The target is the bacterial small ribosomal subunit protein uS17.

Target sequence: MPRKRLTGIVVSDKMDKTVVVAVEKLVQHPLYKKYVKRTKKYHAHDERNECKIGDVVEIEETRPLSKTKRWRVVRIIQRFEPERVVKEKEDIQEEIEAVEGKGGVES

Starting nanobody binder, numbered sequentially along the chain: QVQLQESGGGLVQPGGSLRLSCAASGDTLSLIHMGWYRQSPGKQRELVATINSLGLPNHVYSVKGRFTISRENAKNAWYLQMNSLKPEDTGVYYCHAIDMYSRESWGQGTQVTVSS

Here is the predicted structure of the unmutated complex.
Amino acid sequence: MPRKRLTGIVVSDKMDKTVVVAVEKLVQHPLYKKYVKRTKKYHAHDERNECKIGDVVEIEETRPLSKTKRWRVVRIIQRFEPERVVKEKEDIQEEIEAVEGKGGVES
Amino acid sequence: QVQLQESGGGLVQPGGSLRLSCAASGDTLSLIHMGWYRQSPGKQRELVATINSLGLPNHVYSVKGRFTISRENAKNAWYLQMNSLKPEDTGVYYCHAIDMYSRESWGQGTQVTVSS
Repeated sequence: MPRKRLTGIVVSDKMDKTVVVAVEKLVQHPLYKKYVKRTKKYHAHDERNECKIGDVVEIEETRPLSKTKRWRVVRIIQRFEPERVVKEKEDIQEEIEAVEGKGGVES
Repeated sequence: QVQLQESGGGLVQPGGSLRLSCAASGDTLSLIHMGWYRQSPGKQRELVATINSLGLPNHVYSVKGRFTISRENAKNAWYLQMNSLKPEDTGVYYCHAIDMYSRESWGQGTQVTVSS
């Protein structure tokens, strides 16, 4: 059988080699016949811990890796922060240290 | 699938402002990720800013503090407010969307020219 693929947004990256992916689906309301969004969360394997909250990812169905982990991340379609080196926080910290070490003046 | 149409481009002096709009039509409920790219002559198309269906925006470092992406769900529209424009911001700006089926859609582009 072809392996099923889903697209979603990473909503948790706190676990080692595992991310939680929120997958939105359109479900037709049985009474109003309009489509509404429903969100389901999936645990997906992220072998290299590359996914971060906000990333748009594609996950693929696989053999069970645990009781709840039947999916793996197969690609990151769009990184939430494509220049994600912790530069913004680190740059701010470095700037504070430089000011304190130089008496509050930057050249 | 969706169709995307940009508007709001033009000629502006350095330090000026422009607001780009992207209007989506078609299967807009399927969208989970939206963004703006730009392409300068002779260069590859590059990401400028993104916003997802959770409402989380992001901007590349070169435009942080100057550009702001926003979303208006009721109108199926996204905006790029561009302030403090520089000549290096010159290029064709494309809106971009990704849906829940991993399908990408692109607008036709709008020209932004920042010149004295």

Every structure and binding effect described here is computed, not measured.

## Candidate 1: S53P

We begin with S53P in the binder's CDR2 loop, where Ser53 hydrogen-bonds to target Glu24. All told, the variant is predicted to bind far more weakly than the starting design, which remains our baseline.

No reliable bound arrangement emerges. Proline removes the hydroxyl and constrains the backbone, and either change could matter.

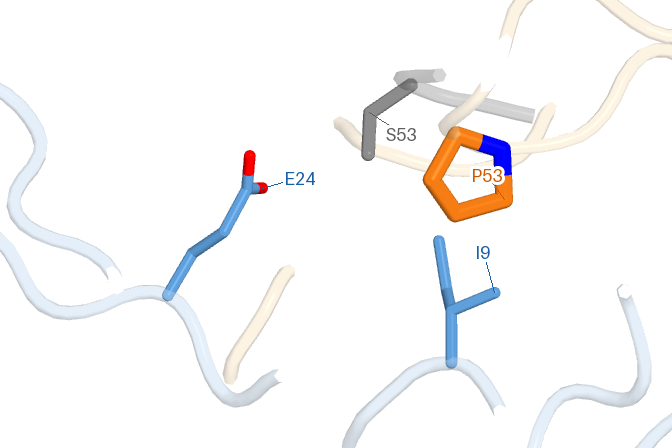
S53P overlaid on the earlier pose, with the old side chain gray, the new one orange, and target Ile9 and Glu24 blue. Throughout, dashed lines are the polar contacts of just the one model drawn; the text counts only contacts that most of the models share.

## Candidate 2: L56M

Binder Leu56, also in CDR2, rests against target Phe80. When we assess L56M, its predicted binding is stronger than the baseline's, so we carry it forward.

Methionine keeps that contact and also reaches target Ile53 and Gly54. A longer, unbranched chain probably follows this nonpolar surface more closely.

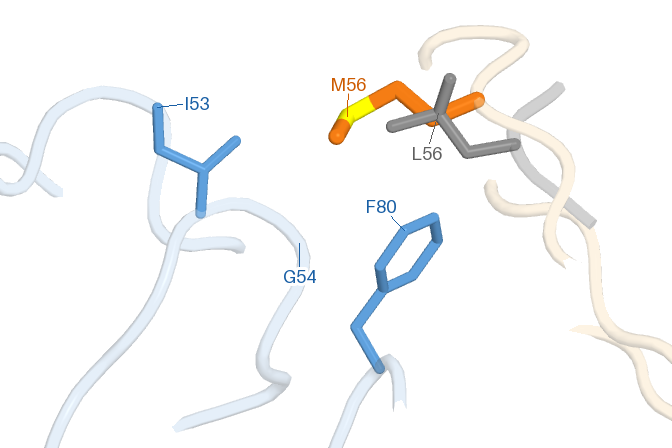
L56M with target Ile53, Gly54 and Phe80.

## Candidate 3: N52Q

In CDR2, binder Asn52 lies against target Ile9. If the binder takes on N52Q, its engagement will likely be impaired, so we keep asparagine.

Glutamine still touches Ile9 and adds a hydrogen bond to the backbone of target Gly54. Binder His59 gains contact with target Phe80, but binder Met56 loses its packing there, Asn58 its hydrogen bond, and Leu47 its contact with target Pro82. The extra length may unseat the neighbors.

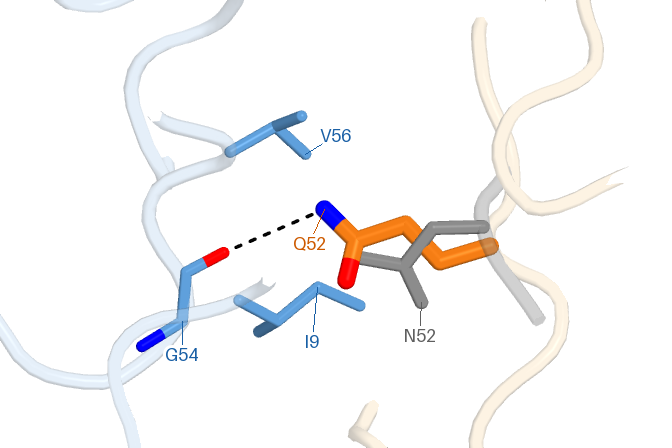
N52Q with target Ile9, Gly54 and Val56, the old binder overlaid on the new pose.

## Candidate 4: I32H

Binder Ile32, in CDR1, only grazes target Thr7, Ile9, Glu24 and Val56. Bearing I32H, the binder is expected to bind far less strongly, and the baseline stands.

We have no dependable pose to inspect. A rigid, polar ring may fit poorly in this partly nonpolar space.

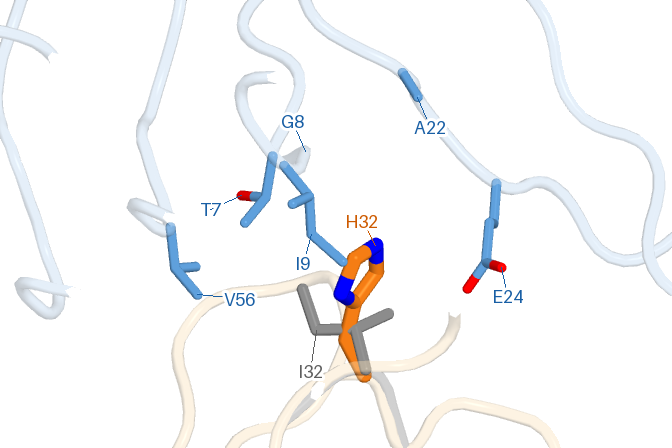
I32H overlaid on the earlier pose, near target Thr7, Ile9, Glu24 and Val56.

## Candidate 5: M100Y

Over in CDR3, binder Met100 lies along target Glu24 and Leu26. The replacement M100Y greatly weakens predicted binding, so methionine stays.

This candidate cannot be placed on the target with confidence. Plausibly, a flexible chain can follow the target strand where a broad aromatic ring cannot.

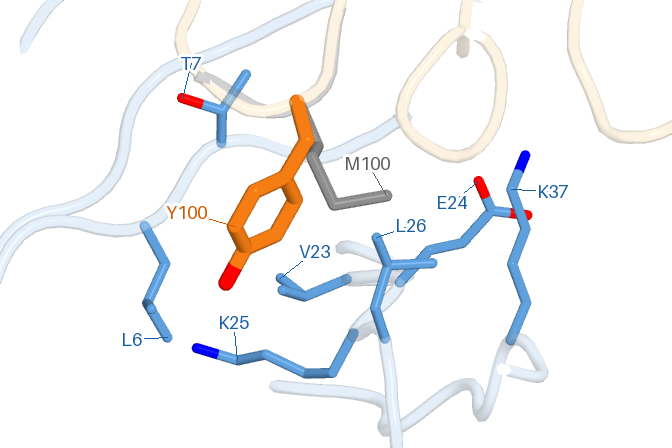
M100Y overlaid on the earlier pose, near target Thr7, Glu24, Lys25 and Leu26.

## Candidate 6: S53G

With S53G we return to binder Ser53 and its hydrogen bond to target Glu24. All told, this variant is modelled as binding more weakly, and we set it aside.

Glycine loses the bond and merely brushes target Ile9. Since both proline and glycine do worse here, the hydroxyl's pairing with the carboxylate probably matters.

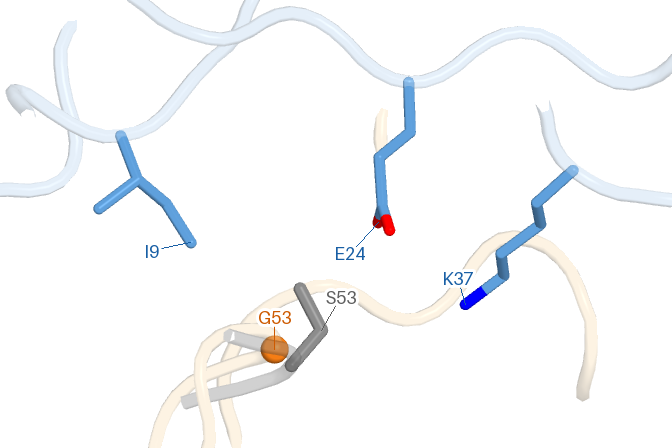
S53G with target Ile9, Glu24 and Lys37.

## Candidate 7: L54G

Next door, L54G replaces binder Leu54, which leans on target Ile9. Assessed against the baseline, this candidate is predicted to bind less strongly, so leucine remains.

Glycine makes no lasting target contact. Binder Asn52 also loses target Ile9, and binder Met56 loses target Ile53 and Phe80, although binder Ile98 picks up target Val56. Leucine seems to be a hydrophobic anchor for CDR2.

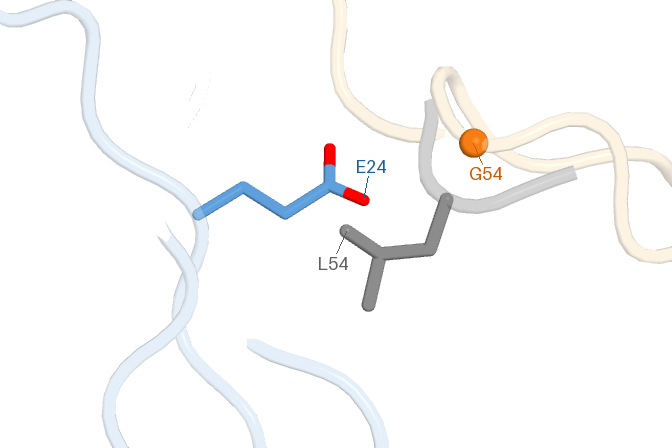
L54G with target Glu24, the old binder overlaid on the new pose.

## Candidate 8: L31F

Binder Leu31, in CDR1, hydrogen-bonds through its backbone to target Lys37. If we introduce L31F, engagement is expected to suffer, and we leave it behind.

Phenylalanine finds no steady partner. Binder Leu29 lets go of target Leu26 and Lys37, and binder Ile98 of target Gln78. Even a backbone bond can depend on the side chain, perhaps here through the loop's shape.

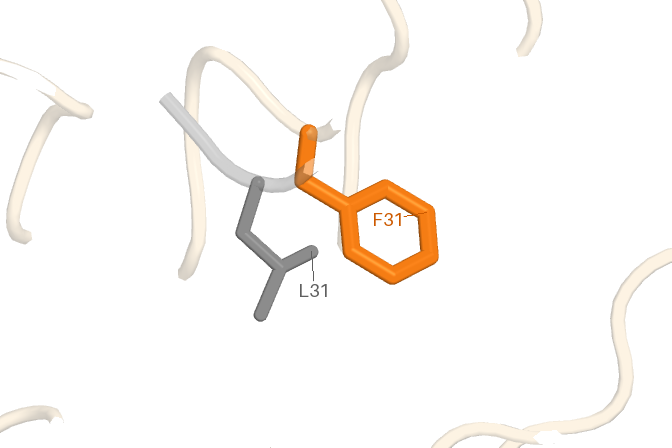
L31F, with no target residue near enough to draw.

## Candidate 9: S102H

In CDR3, binder Ser102 hydrogen-bonds to target Thr7. Carrying S102H, the binder is computed to bind less strongly, so the baseline holds.

Histidine bonds to target Thr7 and Arg75 and presses against Thr7, Glu58 and Ile77. Yet binder Leu29 and Leu31 both lose their backbone bonds to target Lys37. The local gains may come at CDR1's expense.

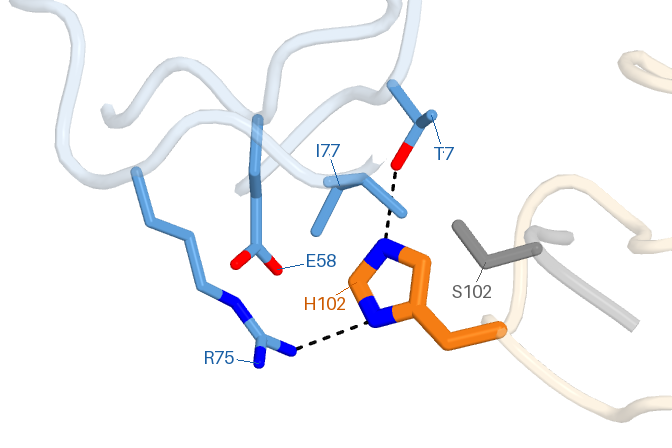
S102H with target Thr7, Glu58, Arg75 and Ile77.

## Candidate 10: H33P

Binder His33, in CDR1, sits against target Val56 and Gln78. Making the replacement H33P sharply weakens predicted binding, and we do not keep it.

No trustworthy complex results, so we can only infer a cause. Proline lacks a backbone amide hydrogen and may distort the end of the loop.

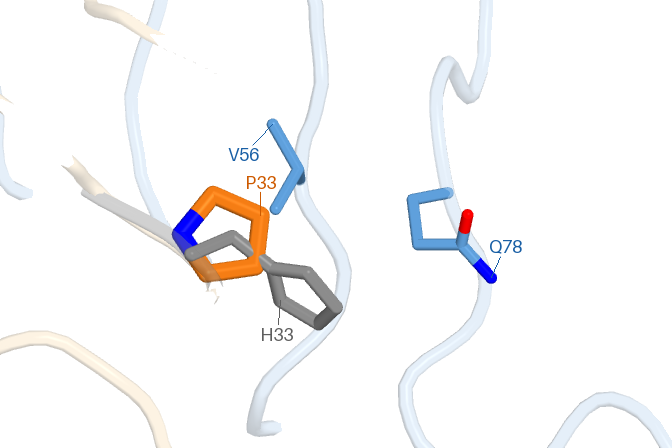
H33P overlaid on the earlier pose, near target Val56 and Gln78.

## Candidate 11: I32P

Now I32P changes binder Ile32, with its light touch on target Thr7, Ile9, Glu24 and Val56. All told, predicted binding is about the same, and the baseline is unchanged.

Proline settles against Thr7 and the pose shifts. Binder Ser30 meets target Glu24, while binder Asn52 and Asn58 bond to the target backbone at Gly54 and Glu81, respectively. These gains may offset CDR1's lost contacts with target Leu26 and Lys37. The position apparently accepts a compact nonpolar residue more readily than histidine.

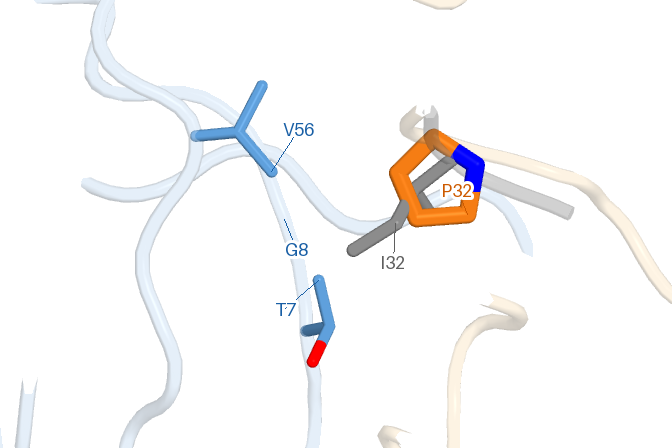
I32P with target Thr7, Gly8 and Val56, the old binder overlaid on the new pose.

## Candidate 12: H33N

H33N revisits binder His33, beside target Val56 and Gln78. On assessment, the variant is predicted to bind more strongly than the baseline, so H33N joins L56M.

Asparagine keeps the Val56 contact but gives up the packing against Gln78, and the backbone of binder Met100 gains a hydrogen bond to target Thr7. The smaller side chain may let CDR3 sit closer.

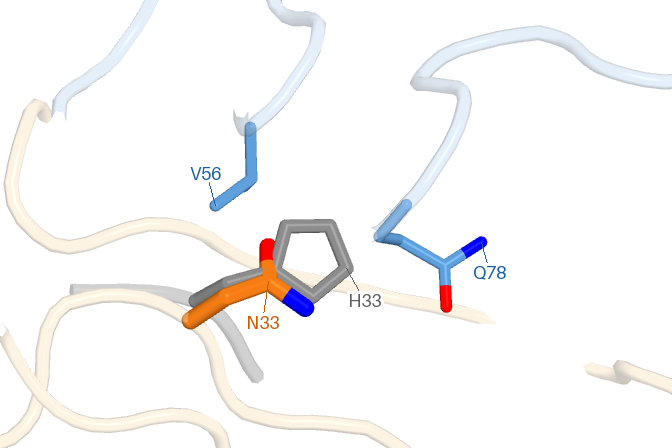
H33N with target Val56 and Gln78.

## Candidate 13: N33R

Our binder's new Asn33 touches target Val56. If it takes on N33R, engagement is predicted to be severely impaired, so asparagine stays.

Arginine contacts target Val56 and Gln78, bonding to the Gln78 side chain and the backbones of Gln78 and Arg79. However, binder Ile32 and Met100 lose target Thr7, and binder Ile98 loses target Ile77. A long side chain probably props the surfaces apart, whatever bonds it makes itself.

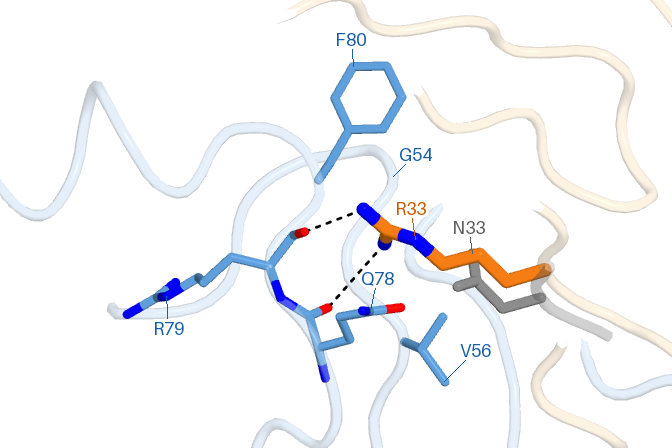
N33R with target Gly54, Val56, Gln78, Arg79 and Phe80.

## Candidate 14: S102A

Consider binder Ser102 again, hydrogen-bonded to target Thr7. Bearing S102A, the binder is expected to bind with roughly unchanged strength, and we retain serine.

Alanine only skims target Thr7, Glu58, Arg75 and Ile77, while binder Leu29 gains packing against target Lys37. Taken with the histidine result, this suggests that small size matters more here than the hydroxyl.

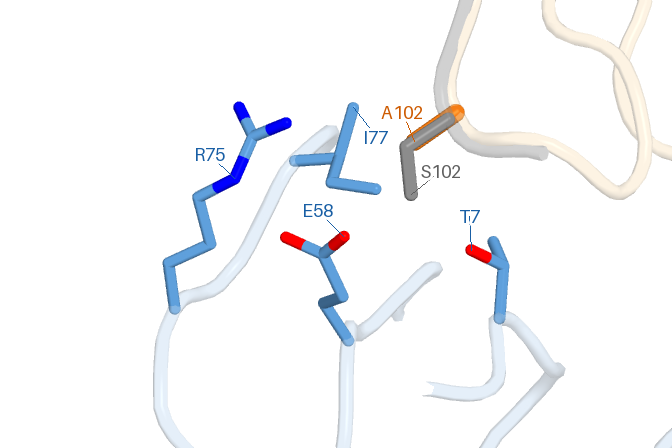
S102A with target Thr7, Glu58, Arg75 and Ile77.

## Candidate 15: L29Y

Binder Leu29, in CDR1, nestles against target Leu26 and Tyr35, and its backbone bonds to target Lys37. The replacement L29Y weakens modelled binding and is dropped.

Tyrosine keeps only Leu26, and binder Leu31 also loses its bond to Lys37. New contacts from binder Ile32 to target Val56 and binder Asn58 to target Glu81 apparently fail to compensate. The ring may be too bulky for the loop to stay seated.

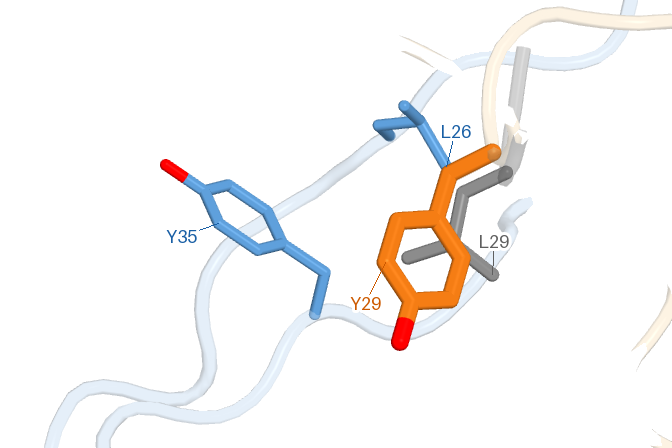
L29Y with target Leu26 and Tyr35.

## Candidate 16: I98N

I98N changes binder Ile98, a CDR3 residue resting on target Ile77 and Gln78. All told, the variant is computed to bind far more weakly, so we keep isoleucine.

Asparagine hardly reaches Ile77, and the binder moves. Its Ile32 gains target Gly8 and Ile9, and its Thr50 gains target Gln78, but hydrogen bonds to target Lys37 and Gln78 disappear, along with packing against target Pro82. A polar amide is probably a poor substitute for this hydrophobic support.

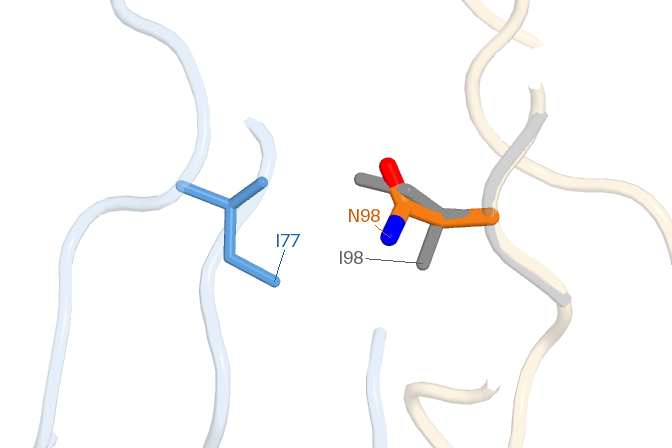
I98N with target Ile77, the old binder overlaid on the new pose.

## Candidate 17: P57I

Binder Pro57, in CDR2, makes only glancing contact with target Phe80. When we assess P57I, predicted binding is stronger than the baseline's, and we adopt it.

Isoleucine's own contact is just as faint. But binder Thr50 and His96 now hydrogen-bond to target Gln78, and Thr50 meets Phe80, while binder Met56 loses target Gly54. The benefit looks indirect, perhaps from releasing proline's constraint on the backbone.

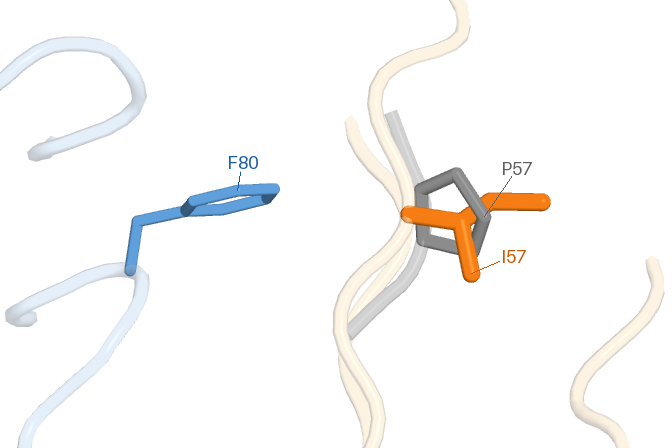
P57I with target Phe80.

## What this target wants

The best design overall is L56M+H33N+P57I, predicted to bind far more strongly than the start, with a confidently modelled interface.

Its sequence is: QVQLQESGGGLVQPGGSLRLSCAASGDTLSLINMGWYRQSPGKQRELVATINSLGMINHVYSVKGRFTISRENAKNAWYLQMNSLKPEDTGVYYCHAIDMYSRESWGQGTQVTVSS

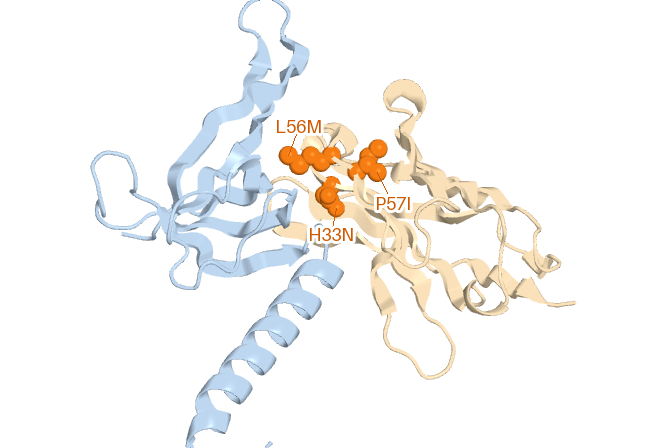
The whole final complex, with the target pale blue, the binder pale orange, and the side chains changed by L56M+H33N+P57I as orange spheres.

So what do the predictions favor? First, they favor aliphatic or flexible nonpolar side chains across the interface. Binder Leu29 and Met100 cover target Leu26, binder Leu54 covers target Ile9, binder Met56 spans target Ile53 and Phe80, and binder Ile98 sits against target Val56, Ile77 and Gln78.

Second, they favor well-placed polar groups. Binder Ser53 pairs with target Glu24, and binder Asn33, Tyr37, Thr50 and His96 bond to target Gln78. The backbones of binder Leu31 and Met100 hold target Lys37 and Thr7, respectively. Within the binder, asparagine suits positions 33 and 52, a small residue suits 102, isoleucine or proline suits 32, and isoleucine is preferred to proline at 57.

Finally, the predictions argue against the aromatic rings tried at binder positions 29, 31, 32, 100 and 102, proline at 33 or 53, longer side chains at 33 or 52, glycine at 53 or 54, and a polar amide at 98. A replacement can gain contacts of its own and still lower predicted binding, so we judge it by what happens across the whole interface.